The target is ribonuclease 3 from Peptoniphilaceae.

Target sequence: MDFTILEEKIGIHFKDKSLLEAAFTHKTYAKEHNTNSYERLEFLGDSVLNFIVGDYLFHRGRYNEGMLTKYRSAFVREKSLKRAARDLNLSDFLLMGTELRRDEKYNVQIDDLYEALVAAIYLDRGFESAKYFVEKTLLQYDVTIDDDYKSRVQEIMQKRYRDNVLSYTTHEINPAALGNEDRFEAEVWISGKRLAAGRGRNKKSAENSAAEALIEKIDHGEV

Starting minibinder: QRELTYDEFLVMMAREALEGARRAGPASKPFDRPVLMMFLGDAKEEESREAIRRVIEALDRAFS

Backbone model:
Amino acid sequence: MDFTILEEKIGIHFKDKSLLEAAFTHKTYAKEHNTNSYERLEFLGDSVLNFIVGDYLFHRGRYNEGMLTKYRSAFVREKSLKRAARDLNLSDFLLMGTELRRDEKYNVQIDDLYEALVAAIYLDRGFESAKYFVEKTLLQYDVTIDDDYKSRVQEIMQKRYRDNVLSYTTHEINPAALGNEDRFEAEVWISGKRLAAGRGRNKKSAENSAAEALIEKIDHGEV
Amino acid sequence: QRELTYDEFLVMMAREALEGARRAGPASKPFDRPVLMMFLGDAKEEESREAIRRVIEALDRAFS
Repeated sequence: MDFTILEEKIGIHFKDKSLLEAAFTHKTYAKEHNTNSYERLEFLGDSVLNFIVGDYLFHRGRYNEGMLTKYRSAFVREKSLKRAARDLNLSDFLLMGTELRRDEKYNVQIDDLYEALVAAIYLDRGFESAKYFVEKTLLQYDVTIDDDYKSRVQEIMQKRYRDNVLSYTTHEINPAALGNEDRFEAEVWISGKRLAAGRGRNKKSAENSAAEALIEKIDHGEV
Repeated sequence: QRELTYDEFLVMMAREALEGARRAGPASKPFDRPVLMMFLGDAKEEESREAIRRVIEALDRAFS
């Protein structure tokens, strides 16, 4: 398997190509070829990935343990990792044994490949290279957590104004936006008064950002 | 719900790594230990460093 296309796509060139190959080697192929498979790399990748994501989030905001855990879990859950693996076409590089290639029912867990690749990068190029990879390929996604910010502002504003109708309006600020670029701006209102605004790649993330901005204003005495 | 310090974050991550290693079994030890050593090197408070050392010792005992 020639991994040059993948290396060029991710901007990381391996010193030890056998690590890169191992990250894409299914155990059925490893048995047939007497080589290493991706299971150990996948496990290490889980640990490294969780640290990278947690570290990134820690430096972006003032989180308590619960909020950090919620955001971290959202980025590293199965569906997020599968999305990253699909966007990178990681399954195109998978090495499977002869019998497994014939099994039409077998469903490859491509999120495992993402984790294994993170580990391979970490072992070959170090933590900063792995961090760069994860930031570019995963941390640019919008993730959904519970509506904690919106719930918090609703509770605060109900106590303050007795008018308990917070409303959000959203408009598209960049119709040509791609990927993780901000496409929408949301505004949060009470009784016809605009309190804060926020941006996001979709309406929900823009509303969450607006709620977060309102919390910051409340904390600083501006509202 | 006070803010998490970086040392507290490192201790939390170390404990999660140990729990993960216990589920995966002894084959994981060579990969987890270097990550824990990185956490130990990054921690600044002696109390946090001690907590991380205990995690490393627990890993070593579990998979000696």

Every structure and outcome here reflects how a prediction model sees the interface, and none is a laboratory measurement.

We begin with T5F, in the binder's opening loop, where threonine only grazes target F58. Predicted binding is much weaker, so the start remains our working design. The variant cannot be placed on the target with confidence; perhaps the bulky ring disrupts the way the loop leads into helix 1.

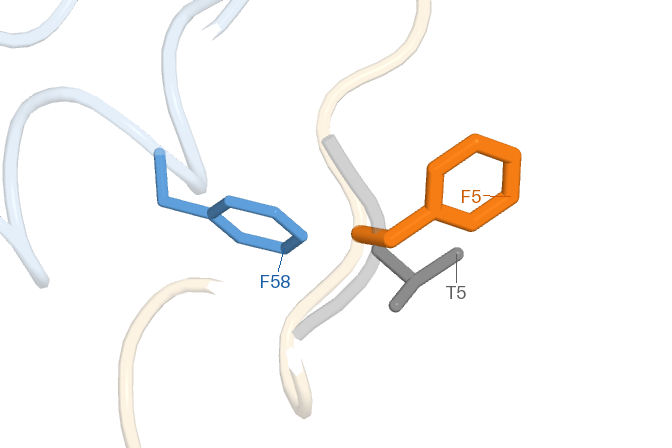
T5F beside target F58, overlaid on the earlier pose, with the old side chain gray, the new one orange and the target blue. Dashes in these pictures mark polar contacts in a single prediction; the description keeps to bonds found in a majority of the models.

In the same loop, E3R replaces a glutamate that forms a salt bridge with target R62. The calculation strongly disfavors it, and we keep E3. No reliable pose emerges, plausibly because two positive side chains would now face each other.

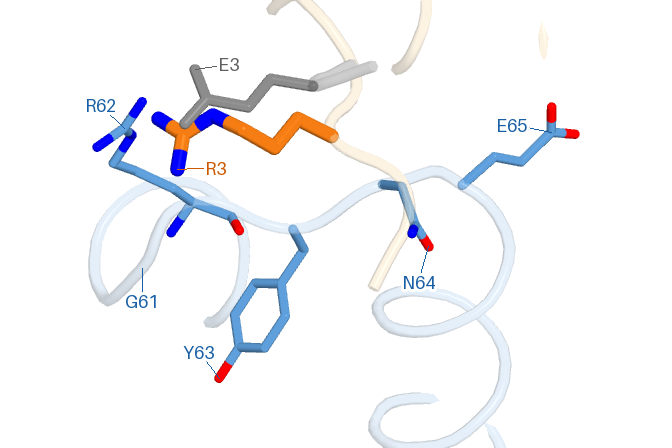
E3R overlaid on the earlier pose, near target R62, Y63 and N64.

On binder helix 2, D42R changes an aspartate with no steady target contact. This variant is predicted to bind better and becomes the working design. The arginine lies against target F51 and F127. Its length probably helps, and its positive charge may suit the nearby acidic target residues D55 and E128.

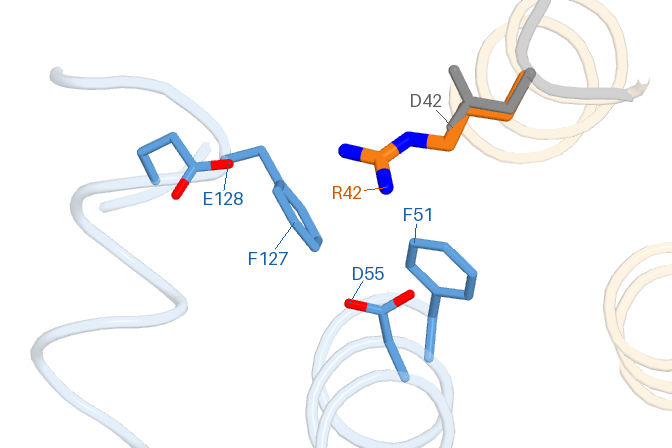
D42R with target F51, D55, F127 and E128.

Q1Y alters the binder's first residue, which rests against target N64. Predicted binding is about the same, so Q1 stays. Tyrosine touches that same asparagine, apparently adding little.

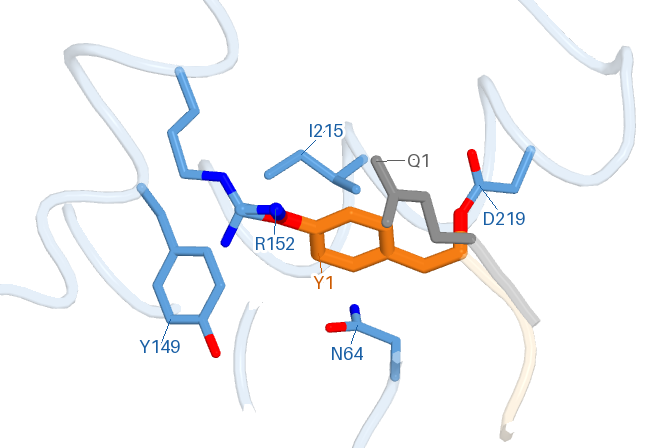
Q1Y near target N64, with the old binder overlaid on the new pose.

The next step is V35L, in helix 2, where valine contacts target S47. It is computed to be favorable, and we carry it forward. Leucine keeps that contact and also reaches target V48, suggesting that one extra carbon fills the space between the helices more completely.

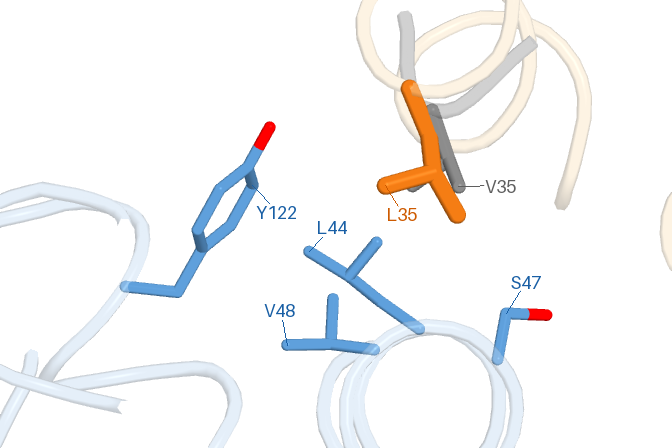
V35L with target L44, S47, V48 and Y122.

One turn along, F39L replaces a ring that sits against target F51. The calculation shows no real preference, and we retain F39. Leucine also meets F51, so a hydrophobic side chain seems sufficient here, aromatic or not.

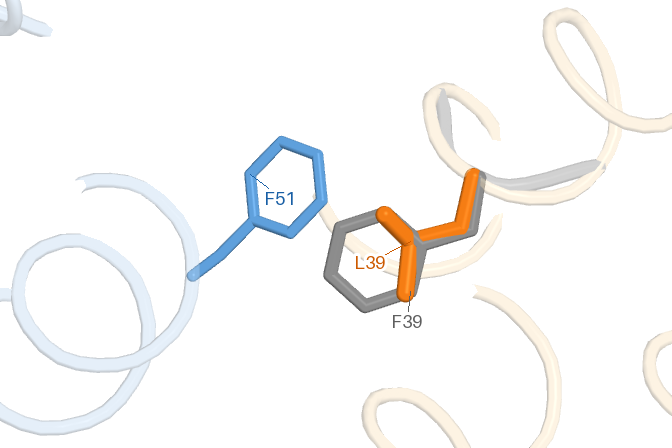
F39L beside target F51, with the old binder overlaid on the new pose.

Now consider D32F, also in helix 2, where aspartate just brushes target S47. The mutation is predicted to boost binding greatly, and it joins the working design. Phenylalanine settles against target F43 and L44, although binder M13 loses contact with target N50. The likely benefit is that a nonpolar ring covers a hydrophobic patch, where a carboxylate would be costly to bury.

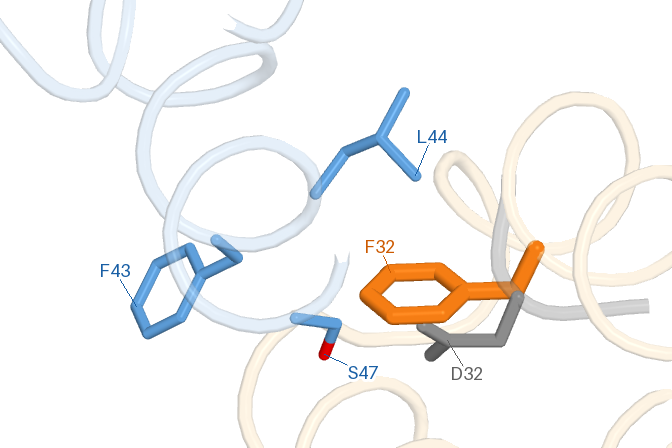
D32F with target F43, L44 and S47.

On helix 1, E16L replaces the glutamate that forms a salt bridge with target R72. Predicted binding is weaker, so E16 stays. Both the leucine and binder M13 now touch target N50, but these contacts apparently do not make up for the lost charge pair.

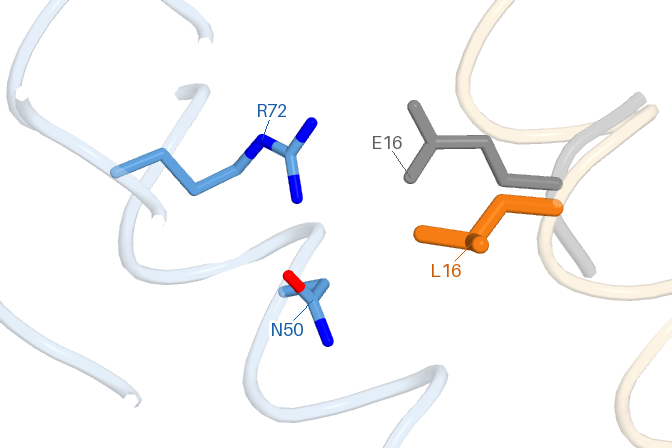
E16L with target N50 and R72.

Back in the opening loop, E3Q puts a neutral amide in place of the glutamate paired with target R62. Predicted binding hardly moves, and the working design is unchanged. Glutamine still leans on R62 without the salt bridge. That suggests E3R suffers from the added arginine more than from the missing bridge.

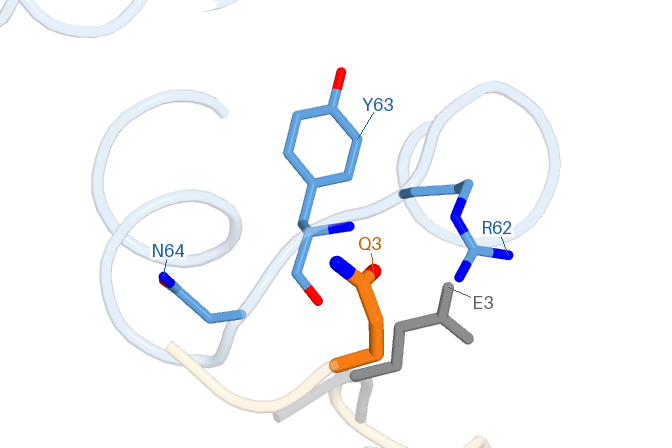
E3Q with target R62, Y63 and N64.

F9Y adds a hydroxyl to a helix 1 ring nestled among target F51, G54, D55 and L68. The variant is predicted to bind far worse, and we set it aside. Yet tyrosine keeps those neighbors and adds hydrogen bonds to the target backbone at F51 and D55. Elsewhere, binder M13 touches target N50, and binder R23 forms a salt bridge with target D46. These contacts do not explain the result, though a hydroxyl may be hard to accommodate in so snug a site.

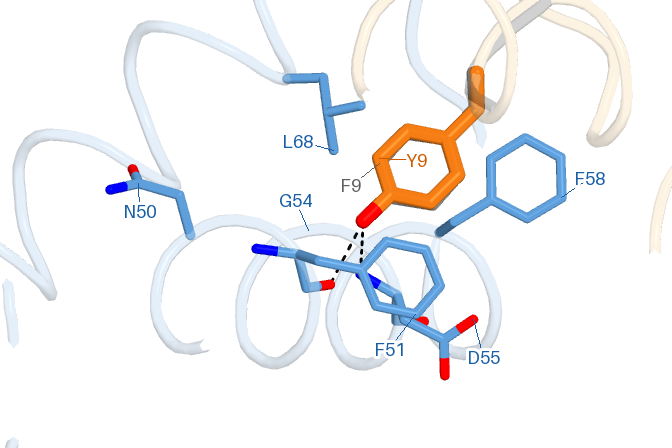
F9Y among target F51, G54, D55 and L68.

With F32P we revisit the binder ring that covers target F43 and L44. This mutation is computed to be unfavorable, so we keep F32. Proline touches target S47 instead, and binder F31 loses target L44 and L123. Binder F9, M13 and S28 gain contacts with target F58, N50 and F43, respectively. Proline probably covers the hydrophobic patch less well, and its rigid backbone may shift helix 2.

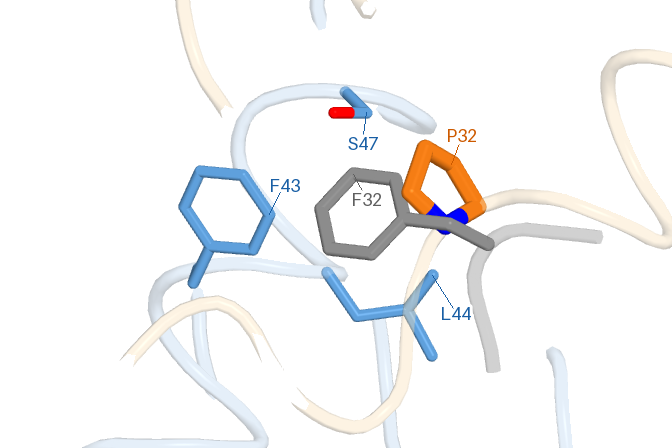
F32P with target F43, L44 and S47.

E3A trims the loop glutamate that pairs with target R62 down to a methyl group. The calculation rates the two about equally, and E3 remains. Alanine still touches R62, while binder L4 and F9 pick up target L68 and F58, respectively. Again, this salt bridge looks dispensable.

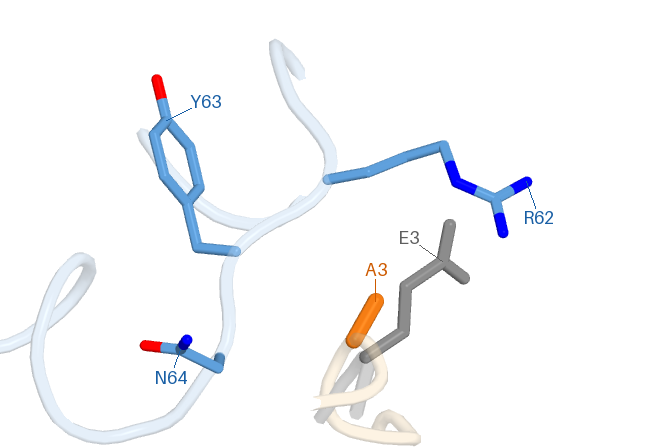
E3A with target R62, Y63 and N64.

In helix 1, A17I enlarges an alanine that only skims target S47. It is predicted to diminish binding, and we leave it behind. Isoleucine still makes only glancing contact there, although binder M13 gains target N50 and binder F32 gains target S47. The contacts offer no clear explanation; one possibility is that the beta-branched isoleucine suits a helix less well than alanine.

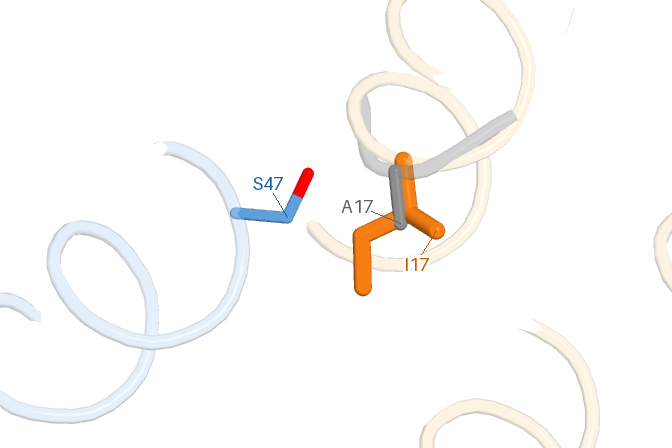
A17I beside target S47.

In the next step, F9R replaces the binder ring lodged among target F51, G54, D55 and L68. It is heavily disfavored by the calculation, so F9 stays. The model finds no trustworthy pose. Taken with F9Y, this suggests that the site tolerates polar groups poorly, even with the acidic D55 close by.

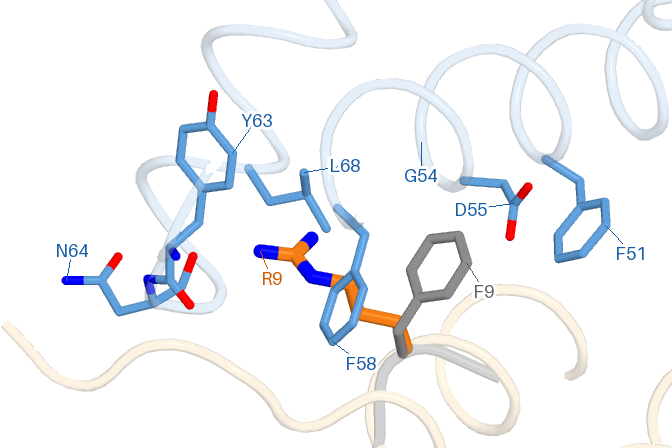
F9R overlaid on the earlier pose, among target F51, G54, D55 and L68.

Q1M changes the binder's terminal glutamine, which in the working design scarcely reaches target N64. Predicted binding is essentially unchanged, and we keep Q1. Methionine rests against N64, but as with tyrosine, contact at this chain end seems to count for little.

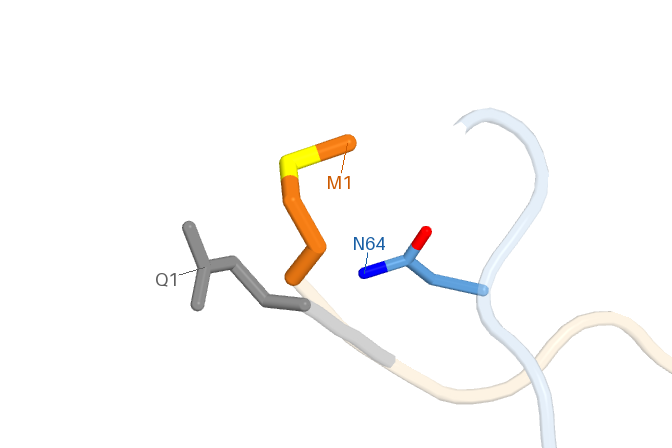
Q1M beside target N64.

The best design of the series carries D42R, V35L and D32F. It is predicted to bind far better than the start, and its interface is modelled with confidence.

Final sequence: QRELTYDEFLVMMAREALEGARRAGPASKPFFRPLLMMFLGRAKEEESREAIRRVIEALDRAFS

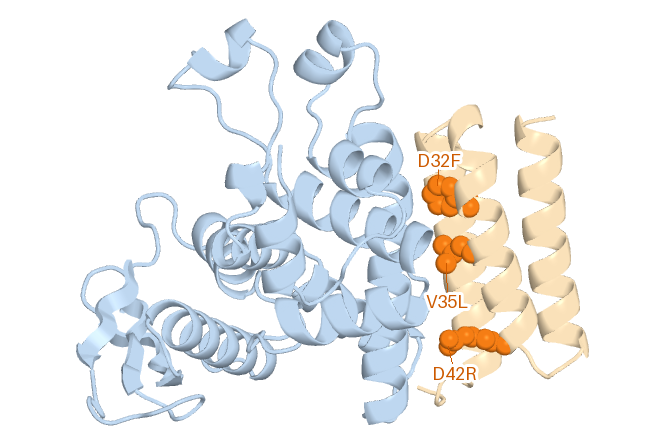
The final complex, with the target pale blue, the binder pale orange and the side chains from D32F, V35L and D42R as orange spheres.

So what does this target want? The predictions favor nonpolar coverage of its helical face. On binder helix 2, that means phenylalanine at 32 against target F43 and L44, with binder F31 alongside, and leucine at 35 reaching target V48. Target F51 is surrounded by binder F9, L10, M13, M38 and F39, with leucine serving about equally at 39. Position 9 is more selective, strongly preferring phenylalanine to tyrosine or arginine.

Around that core, the calculations favor binder E16 opposite target R72, and binder R42, which in the final model touches target F51 and forms a salt bridge with target D55. Binder L4 and Y6 hydrogen-bond to the target's Y63 backbone and D55, respectively, though neither is varied here. Binder position 1 is tolerant, and position 3 accepts glutamate, glutamine or alanine. The predictions argue against giving the binder arginine at 3, phenylalanine at 5, polar groups at 9, leucine at 16, isoleucine at 17, or aspartate or proline at 32.